The binder covered a strongly aromatic surface on a sulfite oxidase-like oxidoreductase from Streptomyces, where tyrosines, tryptophans and a phenylalanine from helices, strands and loops lay among a few charged side chains. The changes in binding described here were predicted rather than measured, and the structures were computed too.

The target sequence: MGDGAGEIFPWRCAHRRSFDELSALPGVTVETDLHCASGTTSTDHEFFGIAAGTILDLAPPAPEVTHVMAWAEYGYSANLRLADFTSERTVLATHHGGEPLTVEHGFPLCLVVPHLYGYKGPKWLRAIEYMTADRRGFWEERGYHNIADPWTEQRHSYQEE

The starting design, a 67-residue minibinder: MEDDIDMDEEMEKFEKVMVKFAKKYGDDKLSEKELEELFKLIDRIGDKEIREEMRKRILARYEEENR

The two are predicted to dock like this:
Amino acid sequence: MGDGAGEIFPWRCAHRRSFDELSALPGVTVETDLHCASGTTSTDHEFFGIAAGTILDLAPPAPEVTHVMAWAEYGYSANLRLADFTSERTVLATHHGGEPLTVEHGFPLCLVVPHLYGYKGPKWLRAIEYMTADRRGFWEERGYHNIADPWTEQRHSYQEE
Amino acid sequence: MEDDIDMDEEMEKFEKVMVKFAKKYGDDKLSEKELEELFKLIDRIGDKEIREEMRKRILARYEEENR
Repeated sequence: MGDGAGEIFPWRCAHRRSFDELSALPGVTVETDLHCASGTTSTDHEFFGIAAGTILDLAPPAPEVTHVMAWAEYGYSANLRLADFTSERTVLATHHGGEPLTVEHGFPLCLVVPHLYGYKGPKWLRAIEYMTADRRGFWEERGYHNIADPWTEQRHSYQEE
Repeated sequence: MEDDIDMDEEMEKFEKVMVKFAKKYGDDKLSEKELEELFKLIDRIGDKEIREEMRKRILARYEEENR
């Protein structure tokens, strides 16, 4: 196993876990609504893919890891508390509505974090990086809340303590 | 900033550019003309930091592909 920190499976890197290797793992189905930071909710989505917990089984994080950076195509990113990434409903999705993801939904791989706003789950997911200290992702650096809980309407960074 | 920028609108514009890029190019090499087309789409984004970051990322990929 790795050292429990750093980048784990760049989707386009042959030295690490490829998309084909991930796709061969047992999958799960998650049904959820999707919450947009604009305040709208899109209902009745179905995703199929690899539970985030499977990633931890394959590449256990060191005890000092507290956060995850989810890296997407072209440097898009989102940071997550480790507990949010490891939630039972967090999935690395390959299918939406029973079909392979469309490009609009993040083909070939999308992170879905059902209990957070959508920007916390990058489309076109490229890599997961374990972090021992938090670093803000793309939108979190640009005025969006670092946690992004829709139930308490954590939309903007000015709401942070 | 010089304008009232709605960051929710900027997020939507960002995603549209990313979708356009992903749909049209995927893993394909960008031509110079296609790169210019993407930069014109990026120019529609109001936030300067977002425009600069997107140009930087797309240009880096273009340069990597043309080594």

The binder laid helix 1 along this surface, from the target's Y144 past W139 to W124, while helix 3 approached the target's R142, Y74 and E73. Each candidate was made from, and compared with, the best design so far, the working design. All swaps were in the binder.

The first candidate, E10->H with M11->L, was classed as lowering predicted affinity. It could not be placed reliably, so its new contacts were unknown. Binder E10 had only grazed the target's W139, whereas M11 lay against Y119, W139 and Y144; branched leucine may have fitted those rings less well than flexible methionine.

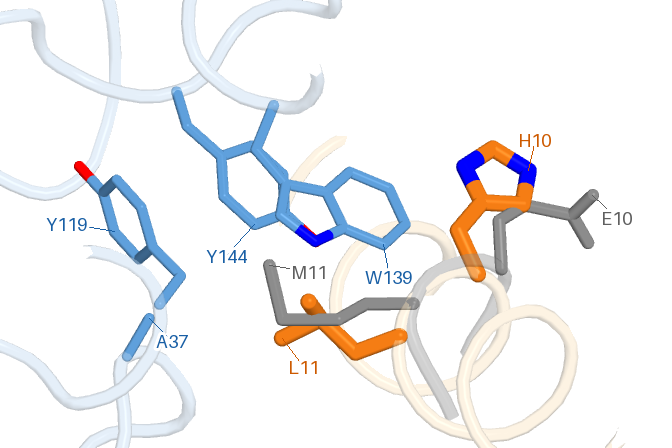
M11->L and E10->H near target Y119, W139 and Y144, with old side chains gray, new ones orange and target residues blue. Each close-up shows one of several predicted models, with close polar atoms joined by dashes; the text counts only contacts that most of the models share.

For E10->L with F21->Y, predicted affinity declined from the working design. Binder F21 had rested on the target's Y74, and tyrosine added only a hydroxyl, but without a dependable model neither swap could be blamed.

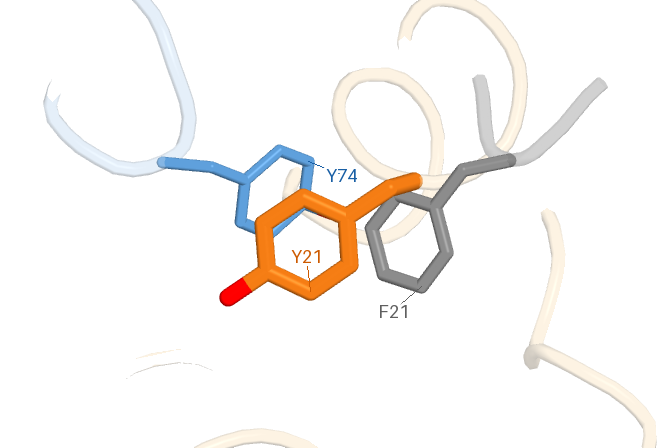
F21->Y beside target Y74, with the variant laid onto the earlier design's pose.

With M18->R, F21->Y and D27->T, the modelled grip neither tightened nor loosened. The binder shifted, and its R18 kept the target's W124, traded Y74 for Y76 and hydrogen-bonded to the backbone of K123. Arginine's long stem could plausibly stand in for methionine. Binder Y21 still met target Y74, and loop position 27 made no lasting contact. The starting design stayed.

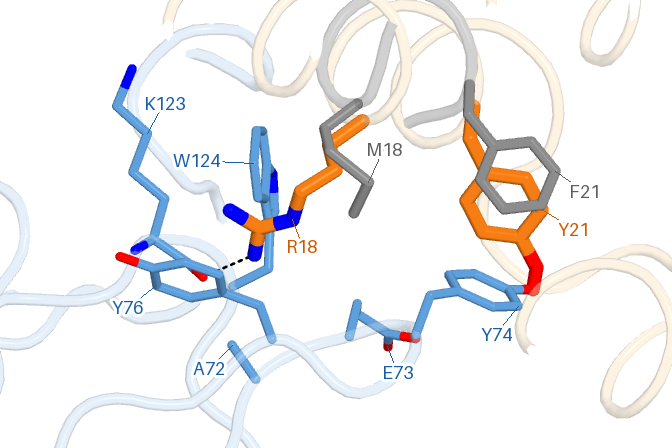
M18->R and F21->Y among target Y74, Y76, K123 and W124.

Together, M11->H, F14->H and D27->A seemed to hurt predicted binding, and the binder's position became uncertain. Its M11 and F14 had both touched the target's W139, with F14 also reaching Y76 and F138. Two polar rings at once may have been too much for this hydrophobic patch.

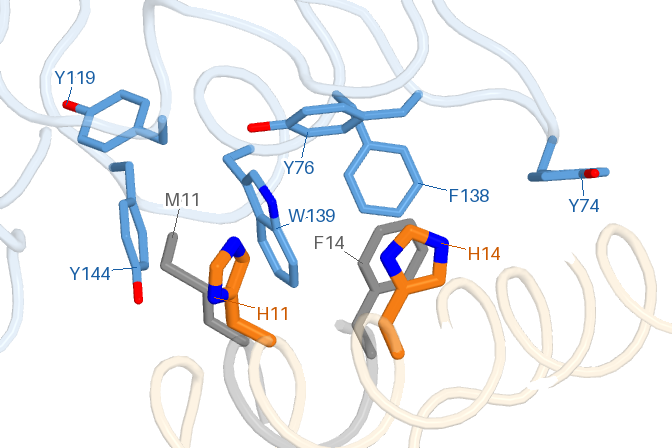
M11->H and F14->H near target Y76, Y119, F138, W139 and Y144.

Once F14->H and R57->N were introduced, the predicted interaction strengthened, and this became the working design. Binder H14 kept phenylalanine's partners, the target's Y76, F138 and W139, while N57 retained G75 but gave up Y74. The contacts did not explain the gain, though histidine's fit at 14 cast suspicion on position 11 in the previous candidate.

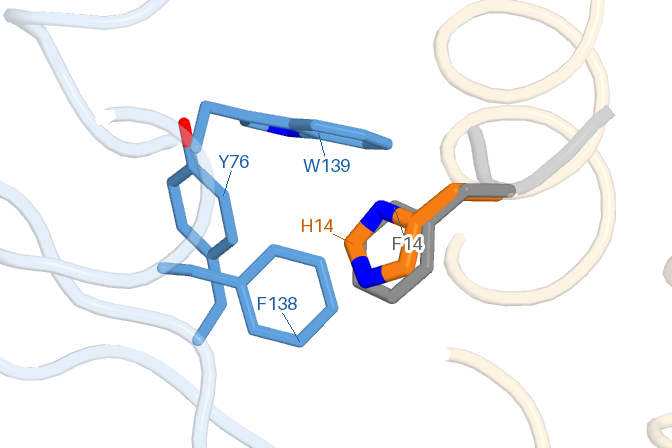
F14->H against target Y76, F138 and W139.

After M7->Y, E10->Y and V19->A, the binder was expected to bind far more loosely, and no trustworthy arrangement emerged. Its M7 had nestled against the target's W139 and Y144, with a backbone hydrogen bond to the latter, and V19 had touched W124. The tyrosines may have crowded one end of the site while alanine reduced contact at the other.

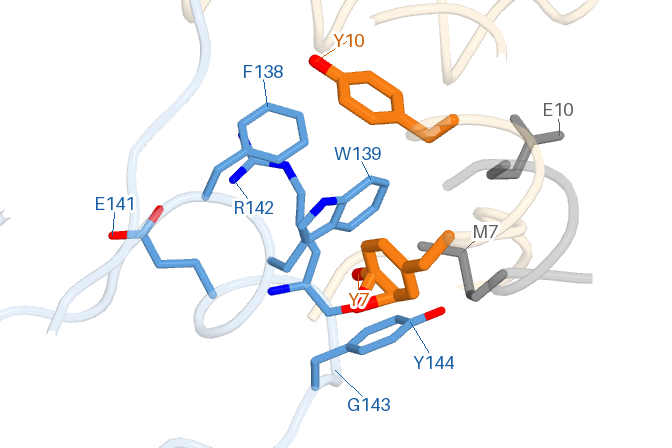
M7->Y and E10->Y near target F138, W139, R142 and Y144.

The candidate with M18->V, D27->Y and R67->K was classed as sharply reducing predicted affinity. It removed a like-charge approach between binder D27 and target E73, yet could not be docked convincingly. Binder R67 had held no stable contact, but M18 had spanned the target's Y74 and W124, a reach that valine probably lacked.

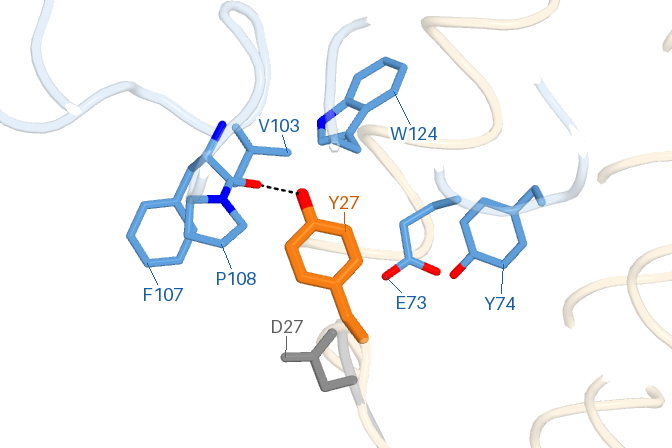
D27->Y near target E73, Y74, F107 and W124.

For H14->G with A22->M, computed affinity fell steeply, leaving no reliable complex. Glycine removed the binder's ring from the target's Y76, F138 and W139 and is a poor helix former. Methionine added bulk where binder A22 sat against target W124. Either could have been responsible.

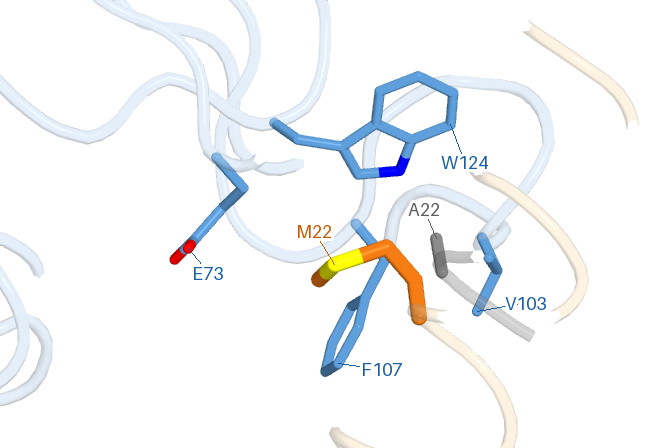
A22->M near target E73, V103, F107 and W124.

With M1->N, E49->S and E53->D, the predicted grip tightened, and all three were carried forward. Binder E49 had only brushed the target's R142, whereas S49 hydrogen-bonded to it. Binder D53 kept its contact with target F138, and position 1 remained unengaged. The hydrogen bond was a plausible cause, though never tested alone.

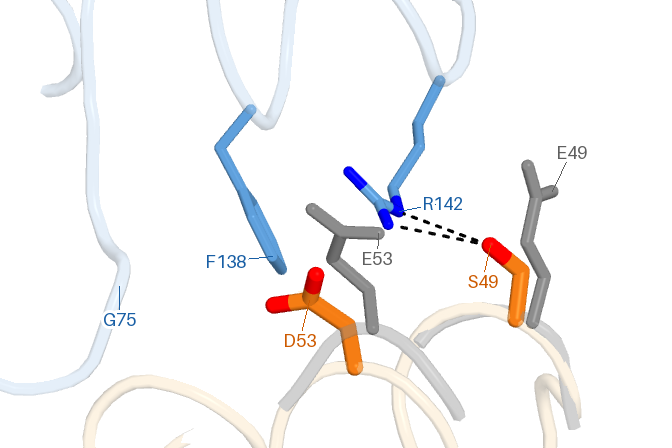
E53->D and E49->S near target G75, F138 and R142.

The combination F21->H, K23->L and G26->A seemed to hurt predicted binding badly. Binder K23 had touched the target's V103 and formed a salt bridge with E104, which leucine could not do. Binder F21 and, faintly, G26 had met target Y74. With the new placement unresolved, these effects could not be separated.

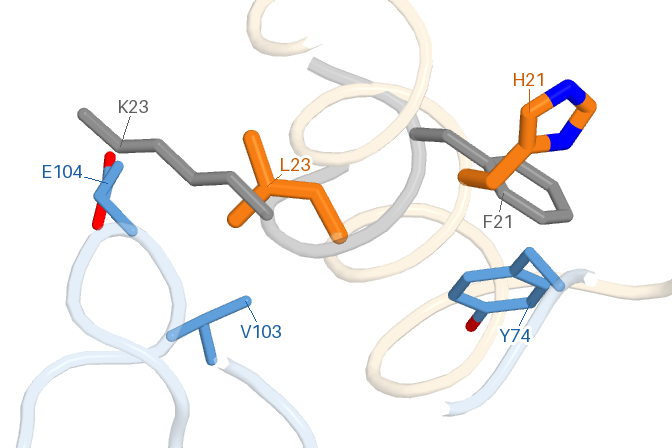
K23->L and F21->H near target Y74, V103 and E104.

Once A22->V and I50->V were introduced, the modelled interaction persisted essentially unaltered. Binder V22 added the target's V103 to its W124 contact, while the shorter V50 kept F138 and W139 but lost R142. Binder N57 also gained a hydrogen bond to the backbone of target Y74. Gains and losses may have cancelled, and neither swap was kept.

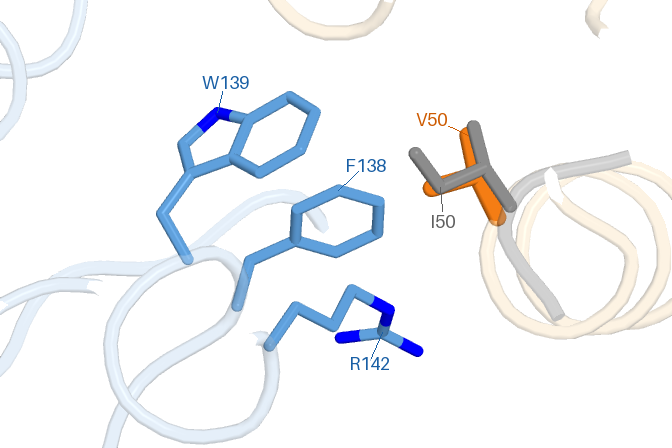
I50->V beside target F138, W139 and R142.

After M18->I and G26->D, much looser binding was predicted, with no credible docking. Like valine, isoleucine branches close to the backbone and may have fitted poorly against the target's Y74 and W124, where unbranched methionine and arginine had been accommodated. Replacing the loop glycine could equally have strained the binder.

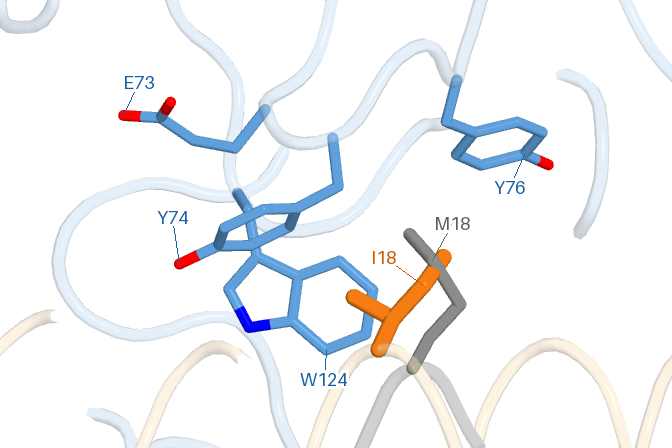
M18->I among target E73, Y74, Y76 and W124.

D53->W with R61->W was classed as neutral for predicted affinity. Binder W53 spread beyond the target's F138 onto Y74, G75 and Y76. Binder W61, however, lost arginine's salt bridge to target E73 and its hydrogen bond and packing with Y74. One swap perhaps paid for the other, and the working design stood.

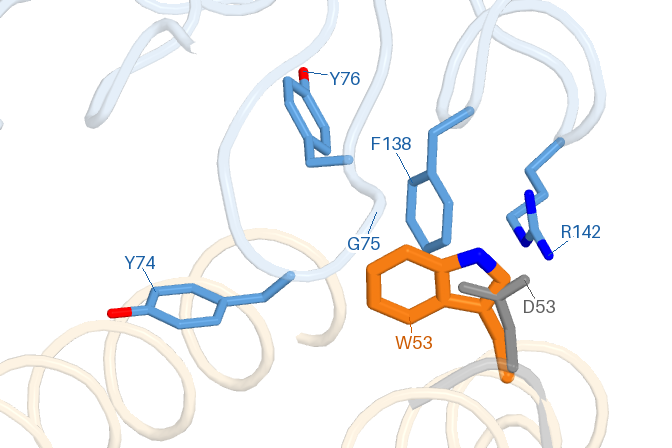
D53->W near target Y74, G75, Y76 and F138.

For F21->A with L30->F, predicted affinity improved, giving a new working design. Binder A21 still touched the target's Y74, so that contact needed no ring. Loop position 30 had no persistent target contact before or after, and the contacts left the improvement unexplained.

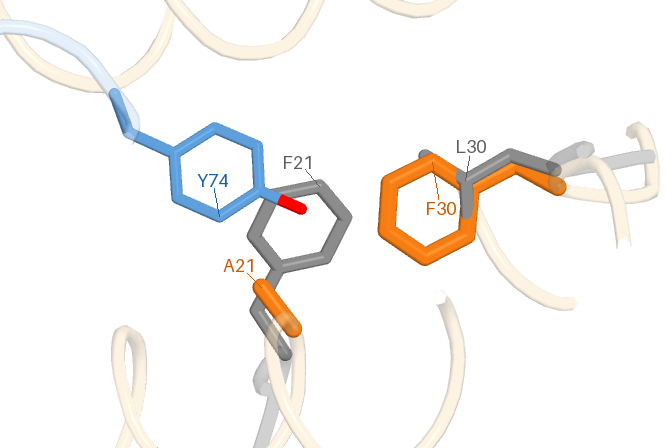
F21->A and L30->F, with target Y74.

With M11->F and A22->S, the computed grip stayed about the same, and neither was adopted. Binder F11 kept the target's Y119, W139 and Y144, and S22 kept W124. Elsewhere, binder M18 reached target Y76 and binder Y25 reached F107 and P108. Against that, binder D8 lost its backbone hydrogen bond to target Y144, and binder K23 its salt bridge to E104.

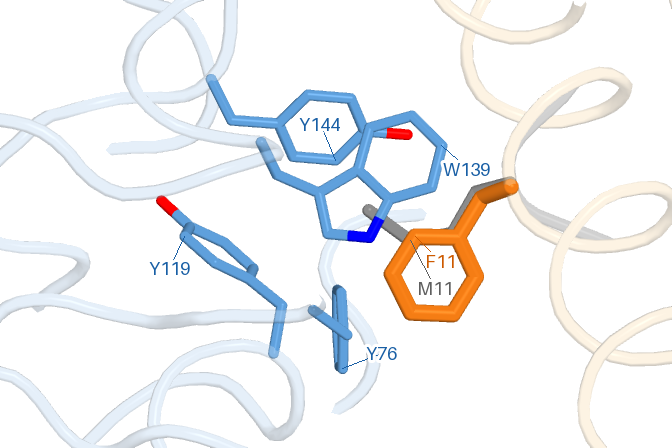
M11->F among target Y76, Y119, W139 and Y144.

The set A22->S, K23->L and R61->K seemed not to matter for predicted binding and was not retained. Binder S22, L23 and K61 still touched the target's W124, V103 and Y74 respectively, although binder Y25 left Y74. The salt bridges to target E104 and E73 both vanished, suggesting that neither was essential.

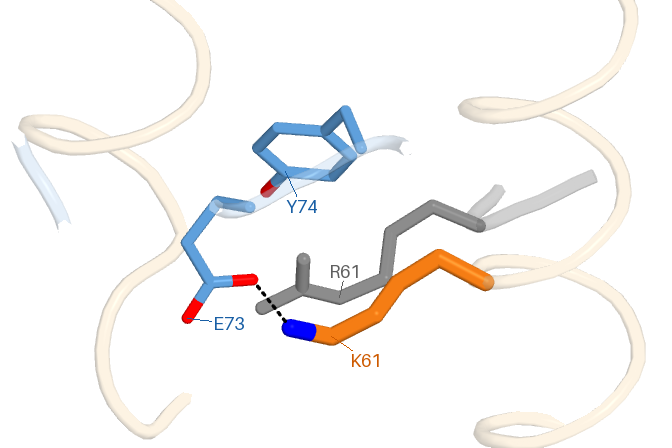
R61->K beside target E73 and Y74.

Once A22->V and I50->L were introduced, the predicted interaction held steady, so the working design remained. Binder V22 extended from the target's W124 to E73 and V103, while L50 kept F138 and W139 but released R142. Among other adjustments, binder D53 left target F138 for a salt bridge with R142, possibly compensating.

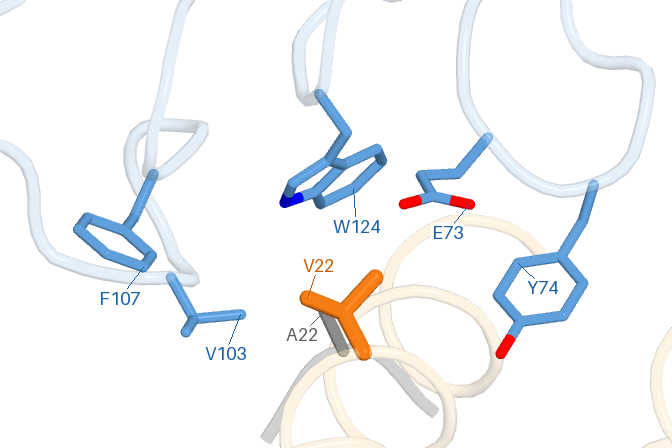
A22->V among target E73, V103, F107 and W124.

After M7->I and K23->L, the binder was expected to bind more loosely. Its I7 still touched the target's Y144 and picked up H156, but lost W139 and the backbone hydrogen bond to Y144. Binder L23 again kept target V103 and lost E104. Since L23 had been tolerated in one earlier combination, position 7 was the likelier cause.

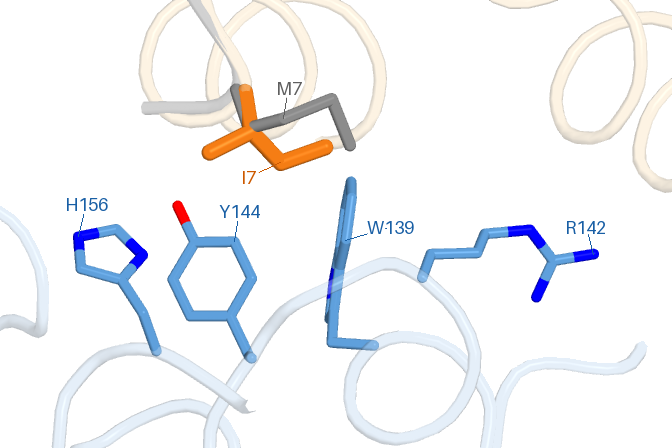
M7->I near target W139, R142, Y144 and H156.

The best design overall was therefore the one reached with F21->A and L30->F, which also carried M1->N, F14->H, E49->S, E53->D and R57->N. Its interface was modelled with confidence, and its predicted binding was far better than that of the start.

Its sequence: NEDDIDMDEEMEKHEKVMVKAAKKYGDDKFSEKELEELFKLIDRIGDKSIREDMRKNILARYEEENR

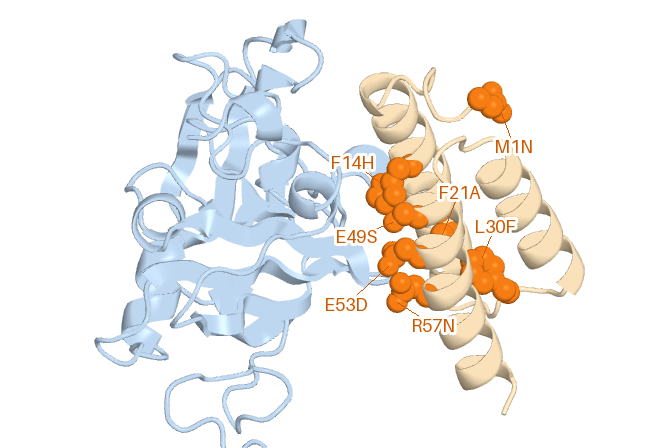
The final complex, with the target pale blue, the binder pale orange and side chains that differ from the start as orange spheres.

What the predictions favored was a binder whose helix 1 followed the target's aromatic rings. That meant methionine at binder position 7, with both it and D8 hydrogen-bonded to target Y144; methionine or phenylalanine at 11 against Y119, W139 and Y144; and a ring at 14, with histidine in the best design, against Y76, F138 and W139. Around the target's W124 and Y74, they favored a long, unbranched side chain at binder position 18 and small ones at 21 and 22. On helix 3, they favored serine at 49 for the target's R142 and an aliphatic residue at 50 against F138 and W139. The salt bridges from binder K23 and R61 looked dispensable.

Since swaps always came in groups, the warnings were inferences. The predictions argued against isoleucine or tyrosine at binder position 7, leucine or histidine at 11, glycine at 14, valine or isoleucine at 18 and methionine at 22. Every candidate that replaced binder E10 or G26 also lost ground, so those were best left alone.